The starting design was an 80-residue helical minibinder, modelled with helices 1 and 3 lying across the strands and loops of a pentapeptide repeat-containing protein from Burkholderiales. All structures and outcomes here were computed by structure prediction, and no binding was measured.

Target sequence: MLYEGERFETSLRKPAGWNDHIYRYCEFIGIDTEGGNVDSTFIGCTIERCTWYWGLFNCALFVNVKFTDCTFRGTSFAGCKFVECEFVDCHFVKDNLNGVCSFNDNAWYKCTQTRCPGLEAEFLSRPPASRRPVAKYAKGRA

Starting binder: MTLKGALRELADVVEEGREAIERARDREEAAELAEESLEEAVEQVEDAARRLPGRRRRVLLPVLFVIARFAARLVDRVGR

Predicted complex (target, then binder):
């Protein structure tokens, strides 16, 4: 299903959900999700103060999306593509069983991050089709 | 088989398992249902691993670990 210019606060309302939809220029605000799969396409969206506990971001596509003040606890990102996305004040943290966030087989193209502990290592991966070297700034220390 | 297809099949098993666990009458039944759901998820992962290219199959185990931790929380929540 295609959603354009919608504003979702606190919860997604049916038939909206994190799976199998296309969101264009939508706003997602203050939504807490426990478990579940995310495989939708997000274009020009903003995602603010959302939390995922044990989330499964599986082959989702994010184009021109800004994540602000989001928290991901023990969440997996597998096969996702992030194109020209911005992450600001996001946290990638352990769950209460010491499960870390994991990132596998994702692609990052022209993404930026500011104050996102736990994300810096992913931005050390070279984006596909980069035509120019990008300056690399200090990576985190173990 | 594609990675997206494999992950969608796995997500279906997880959703069925979540619904079953949430309908459990007590924690003992919830634990039995979680074990059954995890066994199904493991089988799905093993099947996908046989059919995916080597580098692609590496993503399946971390996904399974998240599923297992979520299932443990669902069981713990029953009866509280």
């Amino acid at each position: 299903m295609l959603y354009e210019g919608e504003r979702f606060e606190t919860s997604l309302r049916k038939p909206a959900g994190w799976n199998d939809h296309i969101y264009r220029y939508c706003e997602f605000i203050g939504i807490d999700t426990e478990g579940g799969n995310v495989d939708s396409t997000f274009i020009g969206c903003t995602i603010e103060r959302c939390t995922w506990y044990w989330g499964l971001f599986n082959c989702a596509l994010f184009v021109n999306v800004k994540f602000t003040d989001c928290t991901f606890r023990g969440t997996s990102f597998a096969g996702c593509k992030f194109v020209e996305c911005e992450f600001v004040d996001c946290h990638f943290v352990k769950d209460n069983l010491n499960g870390v966030c994991s990132f596998n087989d994702n692609a990052w193209y022209k993404c930026t991050q500011t104050r996102c502990p736990g994300l810096e290592a992913e931005f050390l991966s070279r984006p596909p089709a980069s035509r120019r070297p990008v300056a690399k700034y200090a990576k985190g220390r173990a | 088989m594609t990675l997206k297809g494999a992950l969608r099949e796995l997500a279906d098993v997880v959703e069925e398992g979540r619904e079953a666990i949430e309908r459990a009458r007590d924690r003992e039944e919830a634990a039995e249902l979680a074990e059954e759901s995890l066994e199904e998820a493991v089988e799905q992962v093993e099947d996908a691993a046989r059919r995916l290219p080597g580098r692609r199959r590496r993503v399946l185990l971390p996904v399974l670990f998240v599923i297992a931790r979520f299932a443990a929380r669902l069981v713990d929540r029953v009866g509280r």

On helix 1, binder Leu3 and Lys4 rested against target Cys59, Leu7 against target Asn58, and Ala11 against target Asn37. Binder Arg8 formed salt bridges with target Asp20 and Asp39.

On helix 3, binder Val59 met target Ala78, Asn104 and Asp105, while binder Val63, Val66, Ile67, Phe70 and Arg73 covered the target's Trp54 and Leu56 patch. Binder Arg56, Arg69 and Arg77 paired with target Asp105, Asp95 and Glu34, respectively. Each round edited the template, meaning the best design so far, and was compared with it.

## Round 1: Arg8→Tyr/Arg69→Lys

Arg8→Tyr/Arg69→Lys was predicted to be very harmful. Binder Arg8 had paired with target Asp20 and Asp39, while Arg69 had paired with target Asp95 and lain along Leu97 and Gly99. The variant could not be placed reliably. Tyrosine removed one charge and lysine shortened the reach of the other, so either edit could have been responsible.

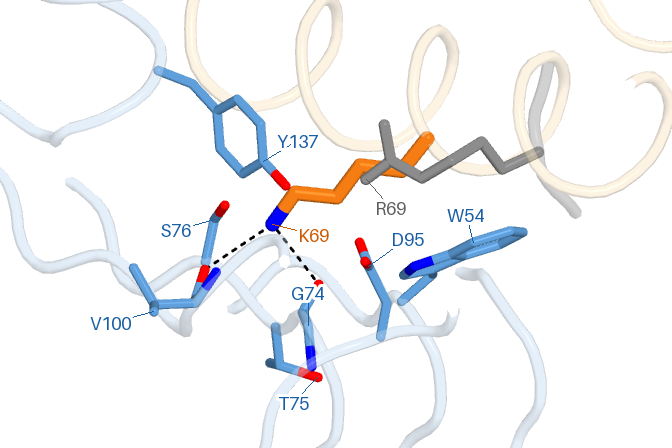
Arg69→Lys, with the old side chain in gray, the new one in orange, and target residues including Trp54, Asp95 and Val100 in blue. In every panel, a dashed line is a polar contact in that particular model; some don't hold up in repeat predictions, and the text doesn't count them.

## Round 2: Val66→Tyr

With Val66→Tyr, predicted affinity fell steeply. The binder's valine had nestled against target Trp54 and Leu56, and the tyrosine variant had no dependable binding mode. The ring was probably too large for that space.

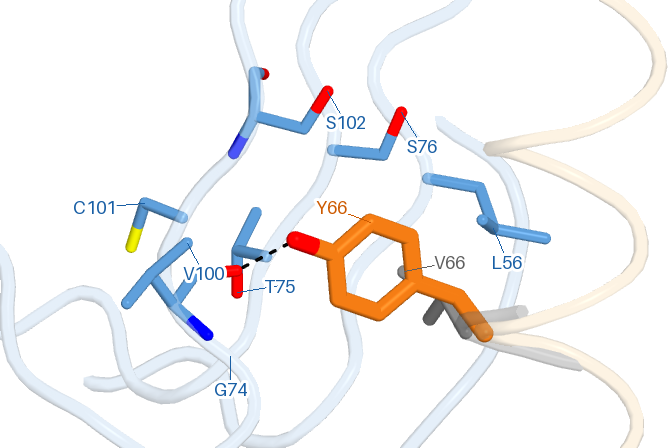
Val66→Tyr near target Leu56, Ser76 and Val100.

## Round 3: Val66→Gln

Val66→Gln came out behind in the prediction. Its placement was too uncertain to show what replaced the valine's contacts with target Trp54 and Leu56. A longer side chain ending in a polar amide plausibly suited this hydrophobic patch less well than a compact hydrocarbon.

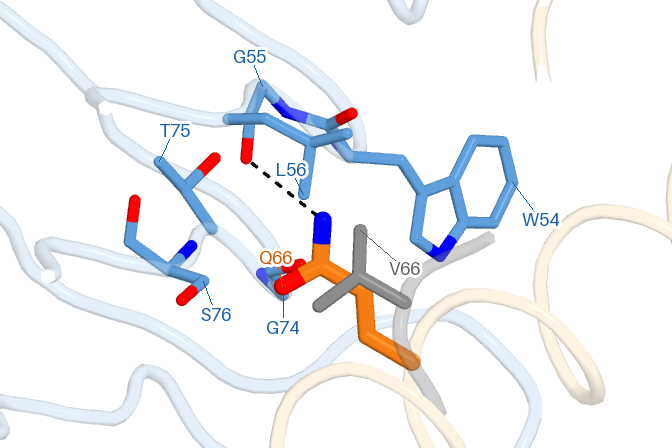
Val66→Gln beside target Trp54, Gly55 and Leu56.

## Round 4: Leu3→Trp

Leu3→Trp sharply lowered predicted affinity. Binder Leu3 had touched Cys59 in a target loop, but with tryptophan the model did not settle on a credible complex. The rigid indole may have needed more room than the loop offered.

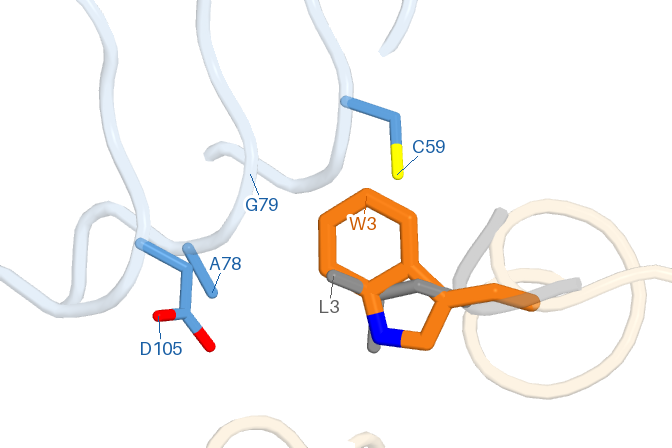
Leu3→Trp with target Cys59, Ala78, Gly79 and Asp105.

## Round 5: Arg56→Lys

Arg56→Lys was predicted to be harmless, finishing about level with the template, and was not carried forward. Lysine kept the salt bridge to target Asp105 and also leaned against that residue. Elsewhere, binder Arg73 gained a salt bridge to target Glu34, while binder Arg8 lost its bridge to target Asp20. Arginine itself appeared dispensable at position 56.

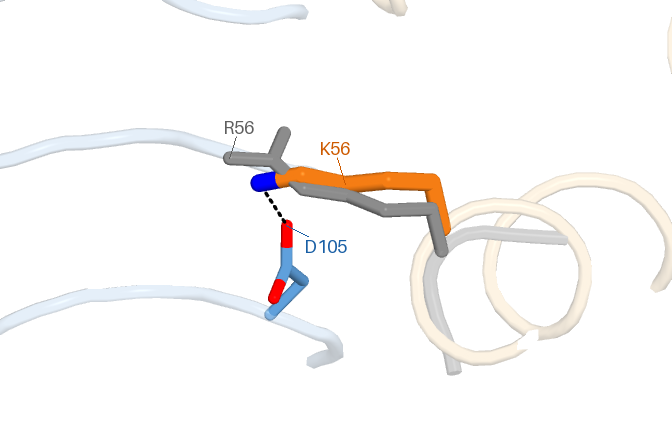
Arg56→Lys next to target Asp105.

## Round 6: Arg73→Ser

Arg73→Ser came out ahead in the prediction and became the template. Both the old and the new side chain touched target Trp54, so the contacts did not explain the gain. One possibility is that serine kept the contact without the cost of confining a long, charged side chain.

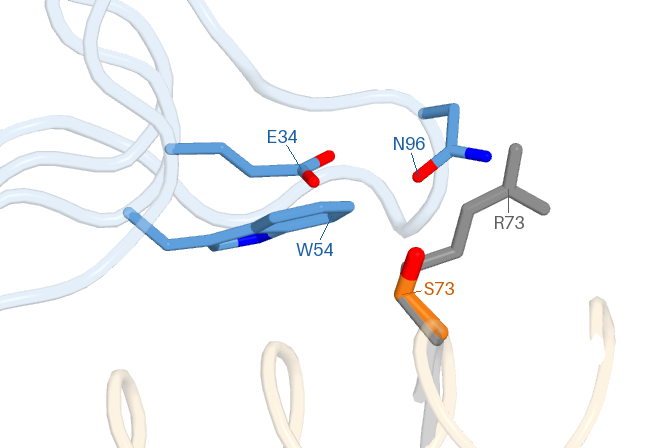
Arg73→Ser among target Glu34, Trp54 and Asn96.

## Round 7: Arg69→Met

Predicted affinity fell heavily with Arg69→Met. Binder Arg69 had combined a salt bridge to target Asp95 with packing against Leu97 and Gly99, and the variant lacked a trustworthy pose. Methionine can imitate arginine's nonpolar stem but not its charged tip, which suggested that the stem alone was insufficient.

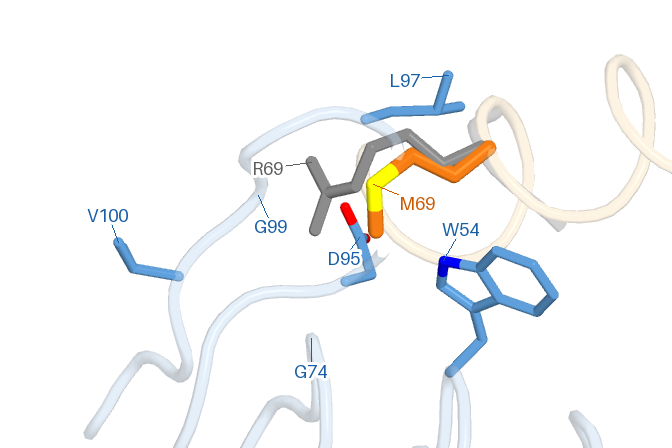
Arg69→Met, overlaid on the template's pose, with target Asp95, Leu97 and Gly99.

## Round 8: Arg56→Ala/Arg69→Ser

Arg56→Ala/Arg69→Ser finished far behind in the prediction. Neither small, neutral side chain could reproduce the salt bridges to target Asp105 and Asp95, and the binder's position became uncertain. The previous round made position 69 a likely contributor, but the two edits were not separated.

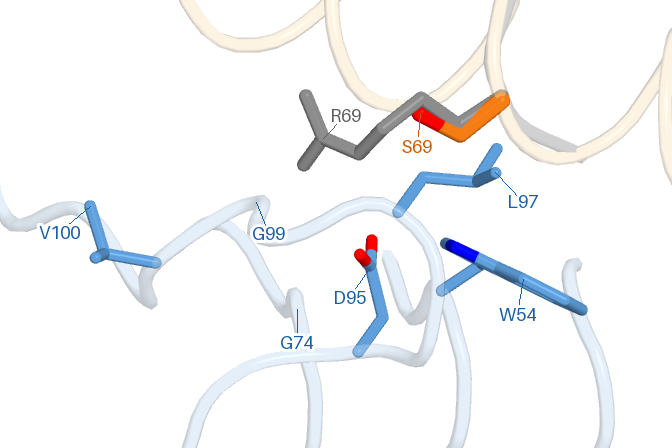
Arg69→Ser, superimposed on the template's pose, near target Asp95, Leu97 and Gly99.

## Round 9: Arg69→Phe

Arg69→Phe was predicted to be severely harmful. No convincing complex emerged. A phenyl ring offered hydrophobic surface for target Leu97 but no charge for Asp95. Every variant so far that replaced binder Arg69 had fared badly, consistent with a need for arginine's combination of length, charge and hydrogen bonding.

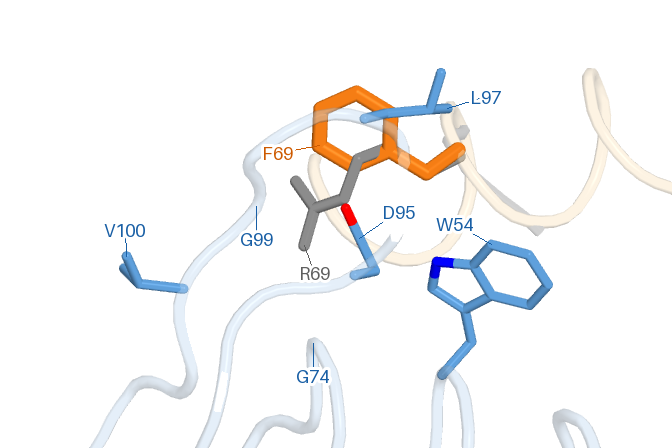
Arg69→Phe, placed on the template's pose, with target Trp54, Asp95 and Leu97.

## Round 10: Leu3→Arg/Ala11→Tyr

Leu3→Arg/Ala11→Tyr brought a large fall in predicted affinity. The original binder residues had sat against target Cys59 and Asn37, respectively, and the new contacts could not be read with confidence. Added charge at position 3, added bulk at position 11, or both may have unseated helix 1.

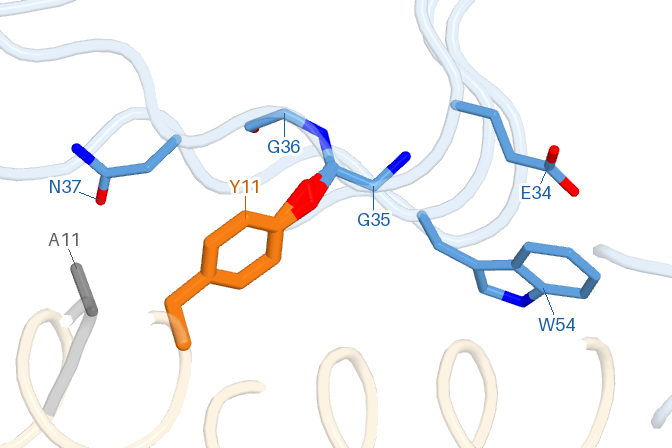
Ala11→Tyr near target Gly35, Gly36, Asn37 and Trp54.

## Round 11: Arg56→Tyr/Ala71→Leu

Arg56→Tyr/Ala71→Leu was predicted to be helpful, and both edits joined Ser73 in the template. Binder Tyr56 only grazed target Asp105, so that salt bridge was gone. Position 71 had no consistent target contact before or after. On helix 1, binder Lys4 now rested against target Asp39 and hydrogen-bonded to its backbone. Leucine might have adjusted the packing between the binder's helices, but neither edit could be credited alone.

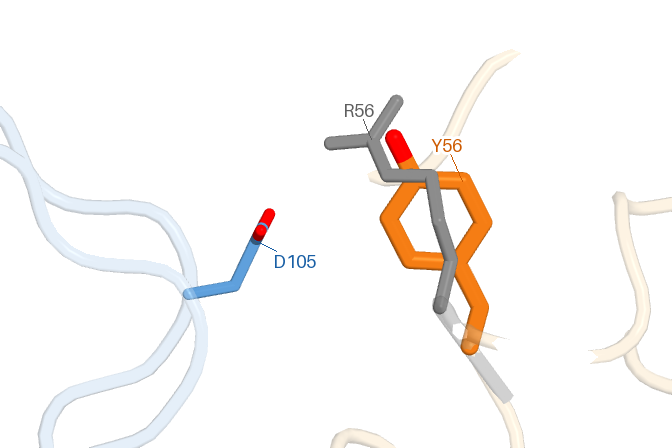
Arg56→Tyr beside target Asp105.

## Round 12: Val14→Ala

Predicted affinity rose with Val14→Ala, and the edit was carried forward. Neither valine nor alanine made lasting contact with the target. Elsewhere, binder Ser73 gained a hydrogen bond to target Asn96, while binder Lys4 lost its bond to the backbone of target Asp39. The effect was presumably indirect, perhaps through alanine's stronger helix preference or a small shift in how the helices sat.

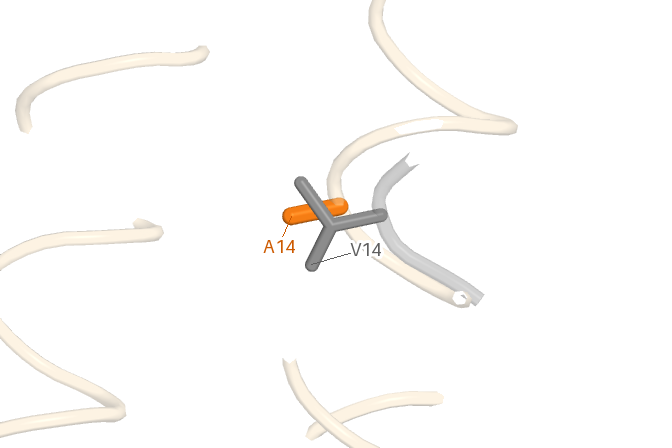
Val14→Ala, with no target residue near enough to be drawn.

## Round 13: Leu7→Lys

Leu7→Lys came out far behind in the prediction. Like the leucine, lysine lay against target Asn58, and it added a hydrogen bond to the backbone of target Ala78. The contacts alone therefore did not account for the loss. Partly burying a charge without an acidic partner may have cost more than the hydrogen bond returned.

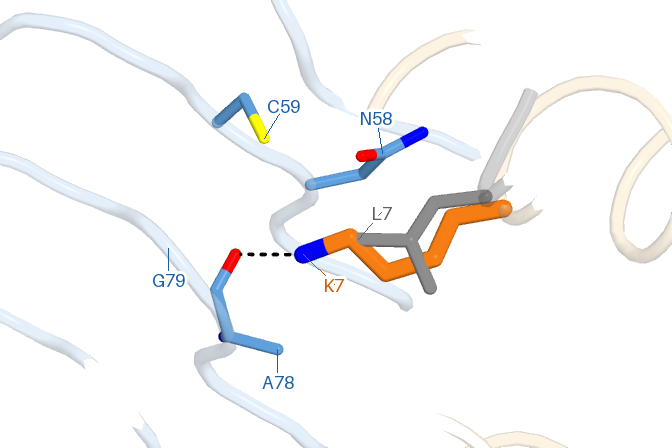
Leu7→Lys with target Asn58, Cys59 and Ala78.

## Round 14: Val66→Glu/Ser73→Arg

Val66→Glu/Ser73→Arg was predicted to be strongly harmful. Binder Glu66 still met target Trp54 and Leu56, bringing a carboxylate to a hydrophobic surface. Binder Arg73 touched target Trp54 but lacked serine's hydrogen bond to Asn96. Packing was also lost between binder Val63 and target Leu56, and between binder Arg69 and target Asp95, suggesting that the pair of edits disturbed the seating of helix 3.

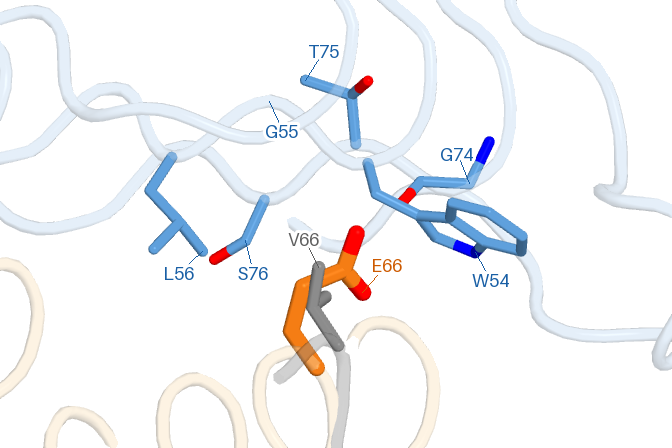
Val66→Glu near target Trp54, Leu56 and Ser76.

## Round 15: Ser73→Arg

With Ser73→Arg alone, predicted affinity fell. Contact with target Trp54 remained, and the hydrogen bond to target Asn96 again disappeared. This agreed with round 6, although serine had led there without that bond, so its small size probably mattered too. The fall was milder than in round 14, implying that binder Glu66 had added a penalty of its own.

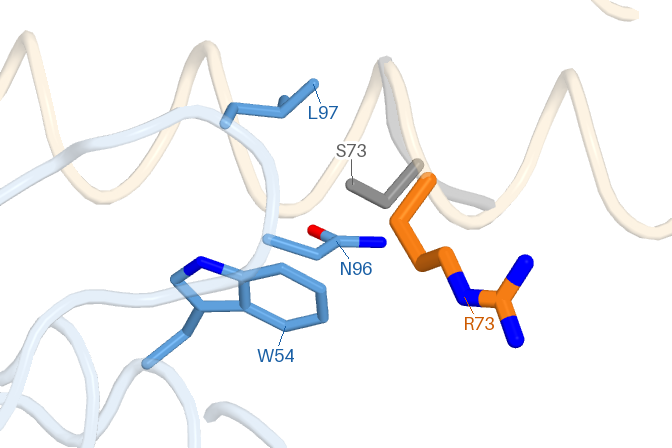
Ser73→Arg beside target Trp54, Asn96 and Leu97.

## Round 16: Ile67→Tyr

Ile67→Tyr trailed the template by a wide margin in the prediction. Isoleucine had pressed against target Leu56, whereas tyrosine found no regular partner on the target. Binder Lys4 lost its contact with target Asp39, and binder Ser73 its hydrogen bond to target Asn96, although binder Arg69 gained contact with target Trp54. Changes on both helices suggested that the bulky ring shifted the binder as a whole.

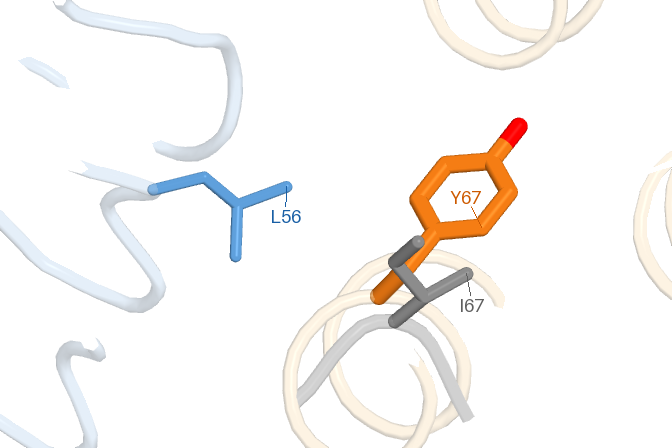
Ile67→Tyr with target Leu56.

## Round 17: Phe70→Asp

Phe70→Asp was predicted to be highly harmful. The binder's ring had covered target Glu34, Gly35 and Trp54, and the variant could not be positioned with any certainty. Aspartate removed that broad surface and may also have been repelled by target Glu34.

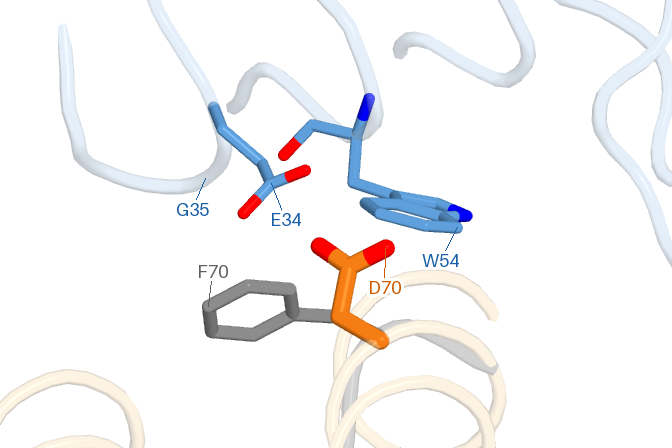
Phe70→Asp, overlaid on the template's pose, with target Glu34, Gly35 and Trp54.

## Round 18: Phe70→Val

Predicted affinity dropped sharply with Phe70→Val. Valine still touched target Trp54 but no longer reached Glu34 or Gly35. Since a smaller hydrophobic residue also did poorly, the size and flat shape of the ring probably mattered as well as its nonpolar character.

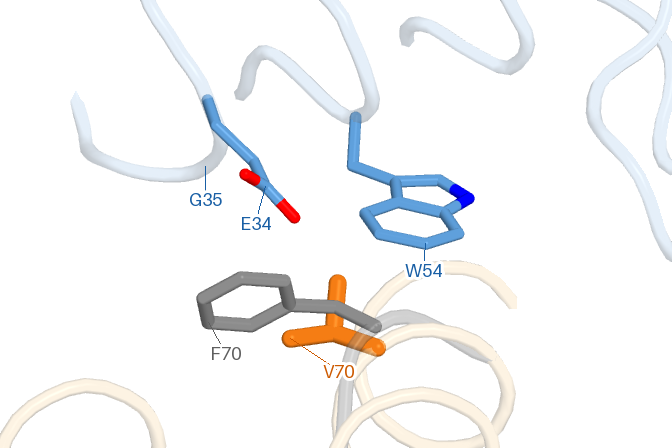
Phe70→Val near target Glu34, Gly35 and Trp54.

## The final design

The best design was the template from round 12, which carried Val14→Ala/Arg56→Tyr/Ala71→Leu/Arg73→Ser. It came out far ahead of the start in the prediction, with a confidently modelled interface. In that model, binder Arg8 also touched target Asn19, and binder Arg18 hydrogen-bonded to the backbone of target Glu34.

Final binder: MTLKGALRELADVAEEGREAIERARDREEAAELAEESLEEAVEQVEDAARRLPGRYRRVLLPVLFVIARFLASLVDRVGR

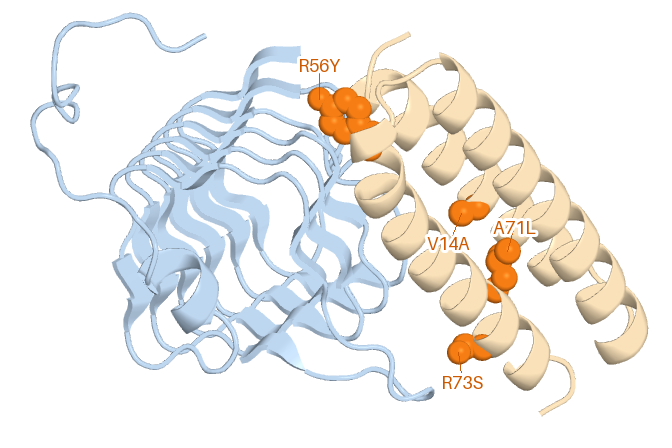
The final complex, with the target in pale blue, the binder in pale orange, and side chains that differ from the start as orange spheres.

## What the predictions favored

The predictions favored a closely fitted hydrophobic face on helix 3 over target Trp54 and Leu56. That meant compact valine at binder position 66, aliphatic isoleucine at 67 and an aromatic ring at 70. Beside this face, they preferred arginine at 69, reaching target Asp95, and serine over arginine at 73, near target Trp54 and Asn96.

On helix 1, they favored leucine at positions 3 and 7, against target Cys59 and Asn58. Binder Arg8, facing target Asp20 and Asp39, and the small Ala11 also seemed worth keeping, though both were changed only alongside other edits. The salt bridge from binder position 56 was expendable, and alanine at 14 was preferred despite making no sustained target contact.

The changes to avoid, by these predictions, were extra bulk at binder positions 3, 66 and 67, polarity or charge at 66, lysine at 7, a small side chain at 70, and loss of the arginine at 69.